# Fitting an antibody to a strand surface with charged borders

How does a binder cover a patch of greasy β-strand side chains while satisfying the charges and backbone groups scattered among them? That is the problem posed by the gamma-butyrobetaine hydroxylase-like N-terminal domain-containing protein from Ignavibacteriota, where isoleucine, valine and phenylalanine sit close to both acidic and basic residues.

The target sequence is: MKPVQIRVIDKKKLFIKWDDETESEIGLEKLRKRCPCATCLAEREKQSKSYIPILNENEVKIININQVGNYAITVTWKDGHNTGIYEYPFLKKLADEK

The starting antibody Fv is: VH: QVQLVQSGAEVKKPGSSVKVSCKASGGTLSTYYVSWVRQAPGQGLEWMGWILQKARRINYAQKFQGRVIITADESSNTAYMELNSLKSEDTAVYYCAKDVDGWEGKPGEVDYNFPVIWGQGTMVTVSS VL: DIVLTQTPLSLPVSLGDQASISCRSSQSLVDDDGNTMLHWYLQKPGQSPKLLIYKASNRFSGVPDRFSGSGSGTDFTLKISRVEAEDLGVYFCSQNLDDDTFTFGAGTKLELK

The structures and binding outcomes described here are all computed predictions, not measurements. HC and LC mark the binder's heavy and light chains, and residues with neither label belong to the target. Numbering is sequential along each chain. Each round alters the best design so far, the parent sequence.

## Round 1: arginine, glutamine and leucine in place of HC Thr31, HC Tyr33 and HC Glu109

If you make these three substitutions in the starting binder, predicted binding goes down. HC Thr31, in CDR-H1, hydrogen-bonds to target Gln5, makes a backbone hydrogen bond with Arg7, and rests against Ile9 and Phe15. HC Tyr33 only grazes Arg7, as HC Glu109 does Asn64. The variant cannot be placed reliably, so its contacts are unknown. An arginine so near Arg7 could be repelled, but the effects cannot be separated. The starting design remains the parent sequence.

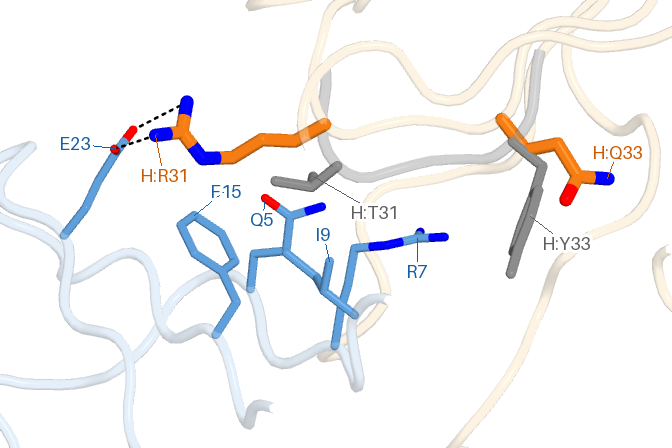
Arginine and glutamine in place of HC Thr31 and HC Tyr33, with old side chains gray, new ones orange, and target Gln5, Arg7, Ile9, Phe15 and Glu23 blue. Only one of the repeated predictions is pictured each time, with dashes for its possible hydrogen bonds; the text goes by what most predictions agree on, which may be fewer bonds.

## Round 2: tryptophan in place of HC Thr31

What happens to modelled binding with tryptophan here is that it goes up. The threonine's hydrogen bond to Gln5 goes, but the backbone bond with Arg7 stays, and the new residue spreads across Gln5, Arg7, Ile9, Phe15, Ile16, Lys17 and Glu23. Elsewhere, HC Leu52 meets Ile9 and LC Asp99 pairs with Lys11. The broad indole probably buries nonpolar surface that threonine leaves exposed. HC Trp31 joins the parent sequence.

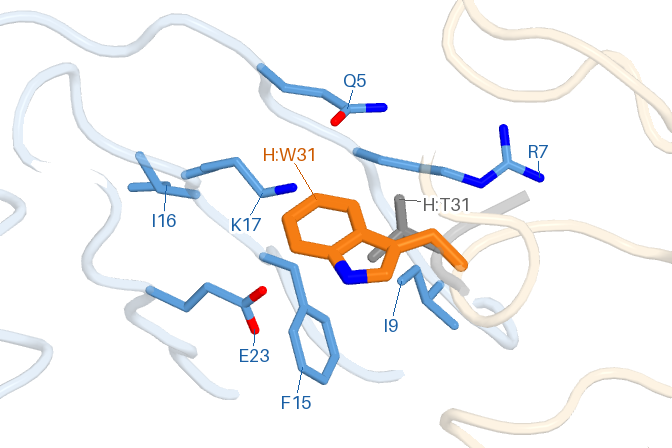
Tryptophan in place of HC Thr31, with target Gln5, Arg7, Ile9, Phe15, Ile16, Lys17 and Glu23.

## Round 3: tyrosine and glutamate in place of HC Ala55 and HC Lys106

This double variant is predicted to bind much less strongly. HC Ala55, in CDR-H2, lies against target Asp10, whereas HC Lys106, in CDR-H3, has no lasting contact. No dependable complex emerges. Crowding by the tyrosine is plausible, though this round cannot isolate it. Neither substitution is kept.

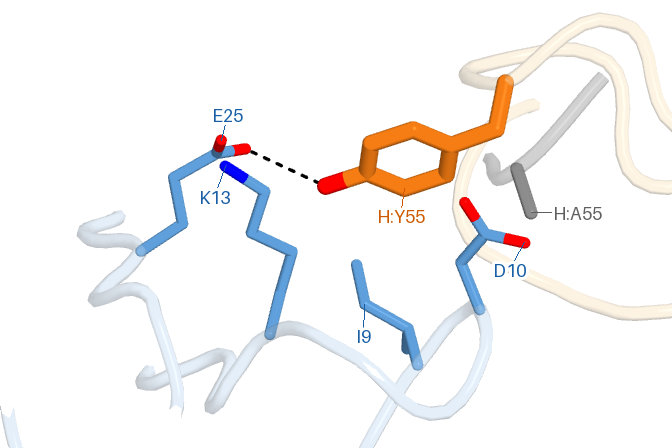
Tyrosine in place of HC Ala55, with target Ile9, Asp10, Lys13 and Glu25.

## Round 4: serine in place of HC Asp111

If you put serine at this CDR-H3 position, computed binding goes down. The aspartate has no steady partner and the serine gains a hydrogen bond to target Arg7, so the contacts do not explain the loss. Perhaps negative charge near Arg7 and Lys11 helps even without a fixed pairing. The aspartate stays.

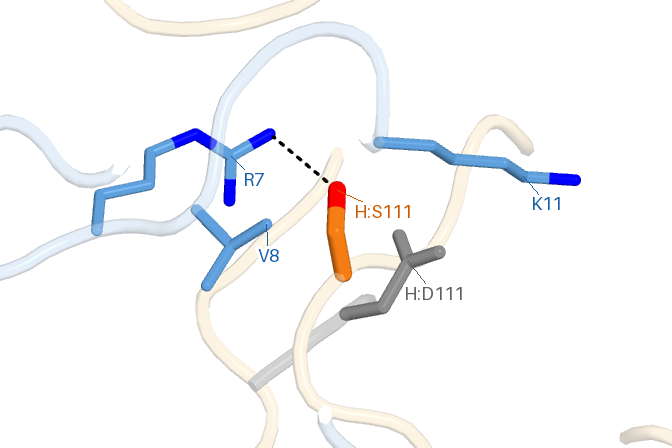
Serine in place of HC Asp111, with target Arg7, Val8 and Lys11.

## Round 5: histidine in place of HC Ala55

What happens with histidine here is that predicted binding falls. Where alanine touches Asp10, the imidazole lies against Ile9 and Phe15, and the binder shifts. HC Trp31 gains a backbone hydrogen bond with Gln5, HC Tyr33 meets Arg7, and HC Trp103 reaches Pro3. However, HC Trp31 loses its packing against Gln5 and Arg7, and HC Thr28 its hydrogen bond to Lys17. The ring seems to fit only by unseating CDR-H1. Alanine is retained.

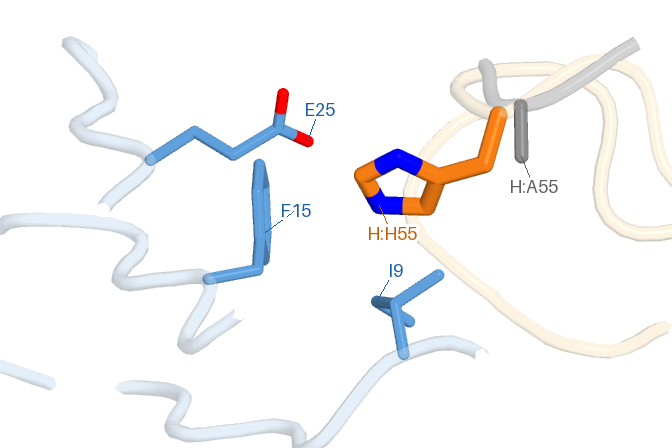
Histidine in place of HC Ala55, with the old binder laid onto the new pose and target Ile9, Phe15 and Glu25 drawn.

## Round 6: lysine in place of HC Tyr32

The lysine variant is expected to bind far less strongly. This CDR-H1 tyrosine hydrogen-bonds to target Gln5 and leans on Arg7, and with lysine the binder finds no convincing placement. An aromatic ring is a good neighbour for arginine, so exchanging it for a positive charge likely turns attraction into repulsion. The parent sequence stands.

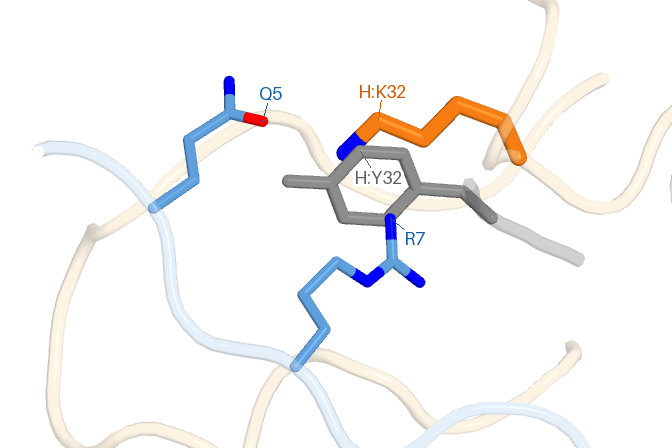
Lysine in place of HC Tyr32, with target Gln5 and Arg7.

## Round 7: histidine, tyrosine and leucine in place of HC Thr28, HC Ala55 and HC Gly105

If you make these substitutions together, expected binding drops sharply. In the parent sequence, HC Thr28 of CDR-H1 hydrogen-bonds to Lys17, HC Ala55 abuts Asp10, and HC Gly105 of CDR-H3 has no regular partner. All three positions become bulkier, but the resulting complex is too uncertain to show which matters. All are discarded.

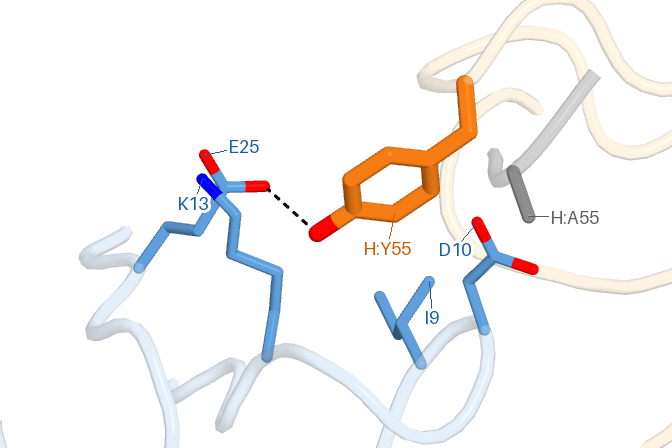
Tyrosine in place of HC Ala55, with target Ile9, Asp10, Lys13 and Glu25.

## Round 8: serine, glutamate and methionine in place of HC Gly102, HC Lys106 and HC Glu109

What happens to predicted binding with these CDR-H3 substitutions is that it rises. HC Ser102 hydrogen-bonds to the backbone of target Ile65, where glycine holds nothing. HC Glu106, like the lysine, has no stable contact, and HC Met109 gives up the glutamate's faint touch on Asn64.

Nearby, HC Trp103 gains Val4, and HC Asp111 now meets Val8 and forms a salt bridge with Arg7, although HC Val100 loses a backbone hydrogen bond with that arginine. The loop may be better seated, but no single substitution can take the credit. All three enter the parent sequence.

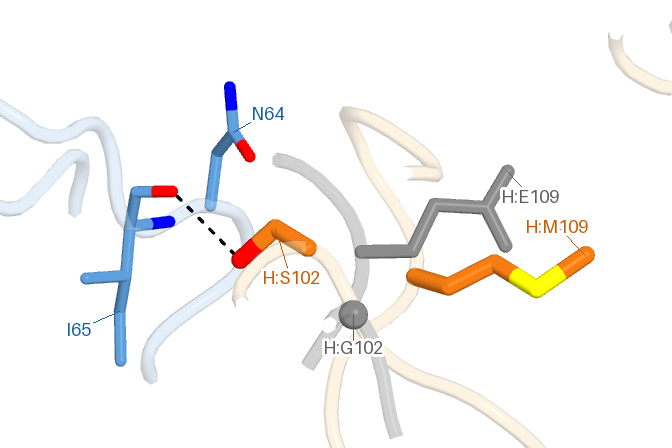
Serine and methionine in place of HC Gly102 and HC Glu109, with target Asn64 and Ile65.

## Round 9: histidine, serine and leucine in place of HC Thr28, HC Asp99 and HC Gly105

This triple variant is predicted to bind far more weakly. HC Thr28 by now hydrogen-bonds to Gln5 as well as Lys17, HC Asp99 in CDR-H3 forms a salt bridge with Arg7, and HC Gly105 remains unengaged. The variant's position on the target is unresolved, so lost polar contacts and a stiffer loop are both possible causes. Nothing is carried forward.

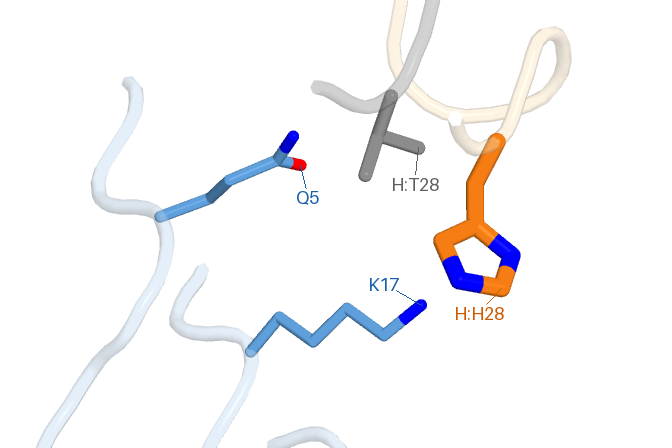
Histidine in place of HC Thr28, with target Gln5 and Lys17.

## Round 10: tyrosine in place of HC Ala55

If you make this substitution alone, modelled binding falls steeply. Alanine fits against Asp10, while tyrosine leaves no trustworthy arrangement. Together with the histidine result, this suggests a tight space where a larger ring costs more. The tyrosine could account for rounds 3 and 7, though that does not clear its companions there. Alanine stays.

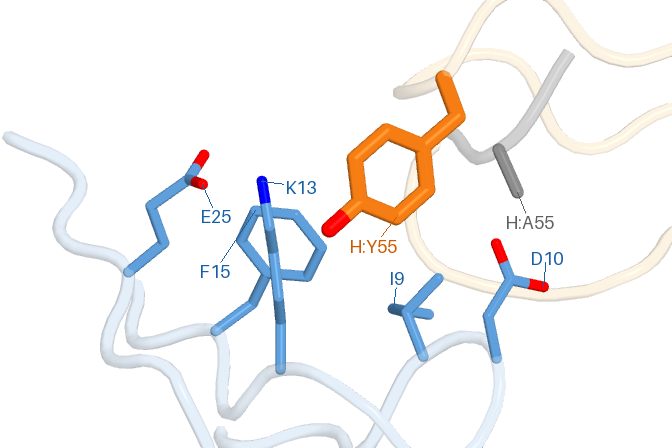
Tyrosine in place of HC Ala55, with target Ile9, Asp10, Lys13, Phe15 and Glu25.

## Round 11: histidine, tyrosine and isoleucine in place of HC Thr28, HC Ala55 and HC Val110

What happens with this combination is that computed binding goes far down. HC Val110, in CDR-H3, nestles among target Val8, Ile62, Ile63 and Asn64, while HC Thr28 holds Gln5 and Lys17 and HC Ala55 touches Asp10. The variant has no reliable contacts to read. Because the tyrosine is so damaging alone, we learn little about histidine or isoleucine. The parent sequence is unchanged.

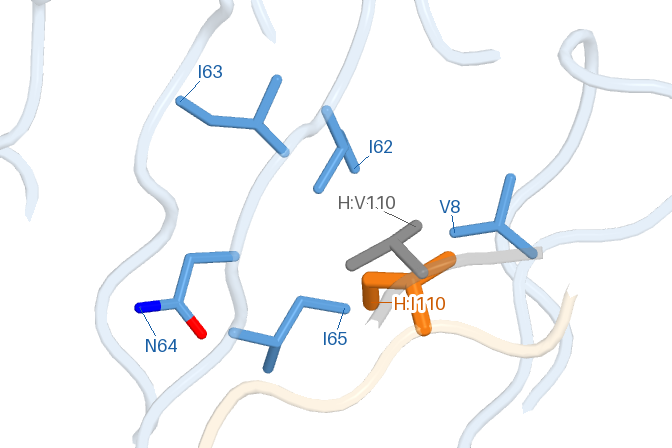
Isoleucine in place of HC Val110, with target Val8, Ile62, Ile63, Asn64 and Ile65.

## Round 12: serine in place of HC Trp31

The serine variant is expected to bind much less strongly. The backbone hydrogen bond with Arg7 survives, but the tryptophan's broad packing shrinks to Phe15 alone. HC Asp101 and HC Asp111 also lose their salt bridges with Arg7, while HC Pro107 picks up Asn64. Threonine and serine both trail tryptophan, which supports the idea that this position works by covering surface. Tryptophan is kept.

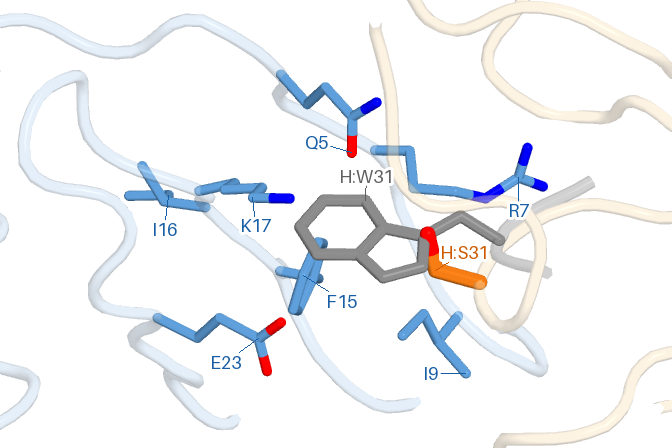
Serine in place of HC Trp31, with target Gln5, Arg7, Ile9, Phe15, Ile16, Lys17 and Glu23.

## Round 13: histidine in place of HC Trp103

If you put histidine at this CDR-H3 position, predicted binding goes down. The tryptophan lies across target Pro3, Val4, Gln5, Ile6 and Gln67 and hydrogen-bonds to the Val4 backbone. Histidine sustains none of this, and the bridge from HC Asp111 to Arg7 also goes. The smaller, more polar ring presumably cannot span the same surface. The substitution is dropped.

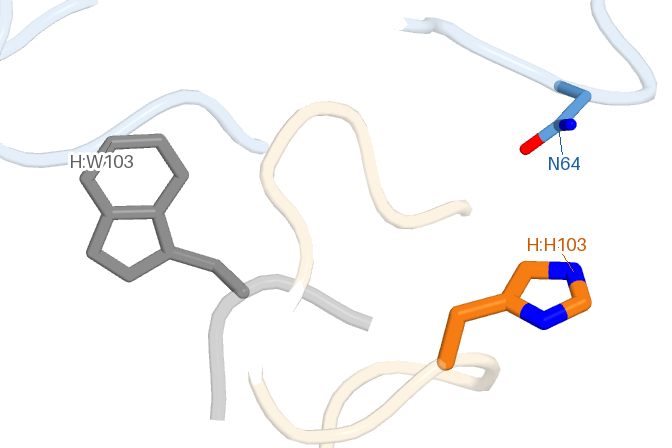
Histidine in place of HC Trp103, with the old binder laid onto the new pose and target Asn64 drawn.

## Round 14: isoleucine in place of LC Asp33

What happens to expected binding with isoleucine in CDR-L1 is that it drops a long way. Despite sitting near the like charge of Glu57, the aspartate forms a salt bridge with Lys61 and a backbone hydrogen bond with Lys78. Isoleucine instead rests against Ile63 and Lys78. LC Asp32 takes over the old polar contacts, but HC Asp101 loses its bridge to Arg7. The loop appears to rearrange to keep an acid at Lys61, at a cost elsewhere. LC Asp33 remains.

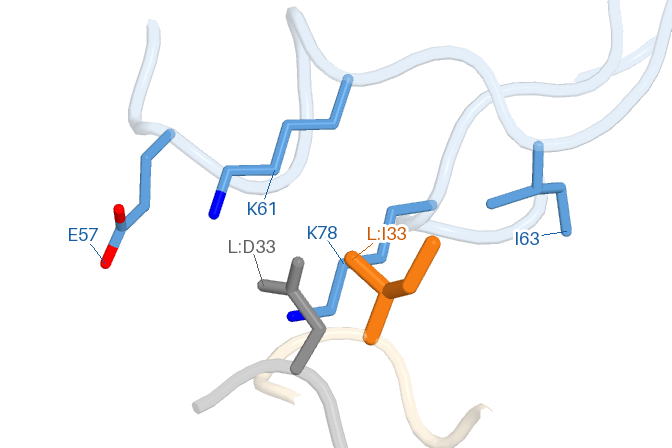
Isoleucine in place of LC Asp33, with target Glu57, Lys61, Ile63 and Lys78.

## Round 15: arginine and aspartate in place of LC Asp32 and LC Asn35

This CDR-L1 variant is predicted to bind more strongly. Neither original residue engages the target consistently, nor does the new arginine, but LC Asp35 forms a salt bridge with Lys61. In effect, an acid moves to where it can reach the lysine. That is a plausible explanation, although the arginine may contribute indirectly. Both substitutions join the parent sequence.

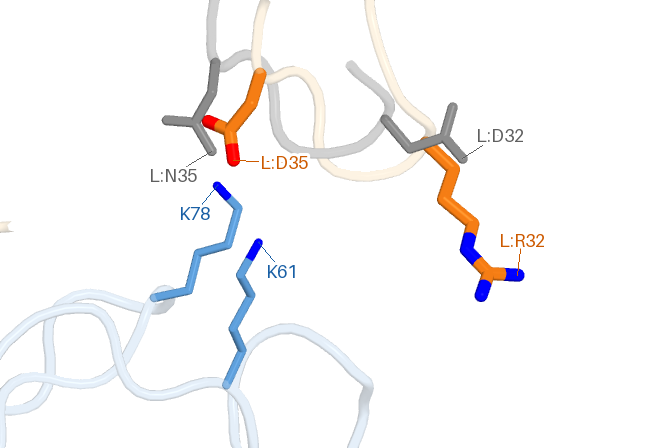
Arginine and aspartate in place of LC Asp32 and LC Asn35, with target Lys61 and Lys78.

## Round 16: serine, leucine and lysine in place of HC Asp99, HC Gly105 and HC Asn113

If you make these CDR-H3 substitutions, modelled binding falls sharply. Of the original residues, only HC Asp99 has a steady partner, through its salt bridge with Arg7. The variant cannot be positioned with any assurance. Removing an acid and adding a base may make the loop less welcoming to Arg7, but losing the glycine could matter too. None is kept.

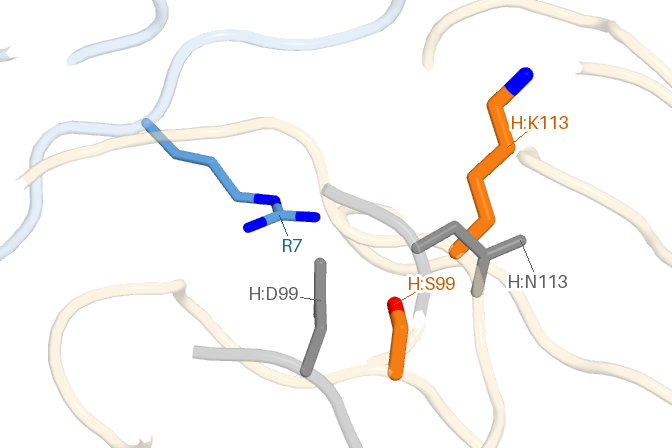
Serine and lysine in place of HC Asp99 and HC Asn113, with target Arg7.

## The resulting design

The best design is the one from round 15, carrying HC Trp31, HC Ser102, HC Glu106, HC Met109, LC Arg32 and LC Asp35. It is predicted to bind far better than the starting Fv, with moderate confidence in the modelled interface.

Its sequence is: VH: QVQLVQSGAEVKKPGSSVKVSCKASGGTLSWYYVSWVRQAPGQGLEWMGWILQKARRINYAQKFQGRVIITADESSNTAYMELNSLKSEDTAVYYCAKDVDSWEGEPGMVDYNFPVIWGQGTMVTVSS VL: DIVLTQTPLSLPVSLGDQASISCRSSQSLVDRDGDTMLHWYLQKPGQSPKLLIYKASNRFSGVPDRFSGSGSGTDFTLKISRVEAEDLGVYFCSQNLDDDTFTFGAGTKLELK

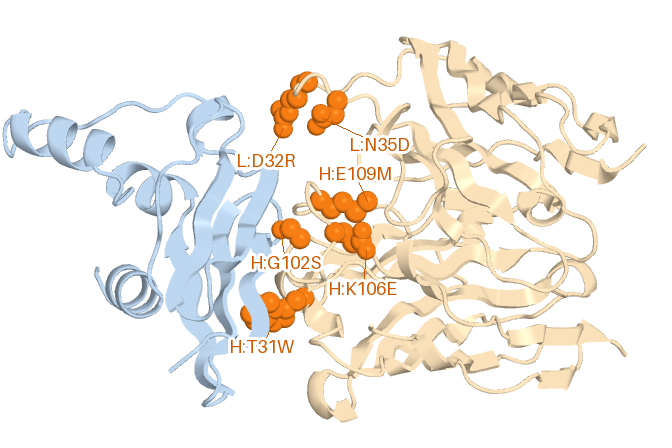
The whole final complex, with the target pale blue, the binder pale orange, and side chains that differ from the start as orange spheres.

## What this target wants from a binder

The predictions favor large aromatics over the target's N-terminal strands. Tryptophan at HC 31 covers the patch around Ile9 and Phe15, tryptophan at HC 103 covers Pro3 through Ile6, and tyrosine at HC 32 serves Gln5 and Arg7. Single substitutions support each choice.

They also favor acids facing the target's bases: HC Asp99 and HC Asp101 at Arg7, and LC Asp33 and LC Asp35 at Lys61. HC Asp111 ends up hydrogen-bonded to the backbone of Asp10 and Lys11. Of these acids, only LC Asp33 and HC Asp111 are tested alone. Along Ile62 to Ile65, the modelled contacts suggest a compact hydrophobe at HC 110 and a small hydrogen-bonding side chain at HC 102.

The changes to avoid, by these predictions, are rings in place of the alanine at HC 55, lysine at HC 32 beside Arg7, smaller side chains at either contact tryptophan, and removal of the acid at HC 111 or LC 33, even when the replacement makes new contacts of its own.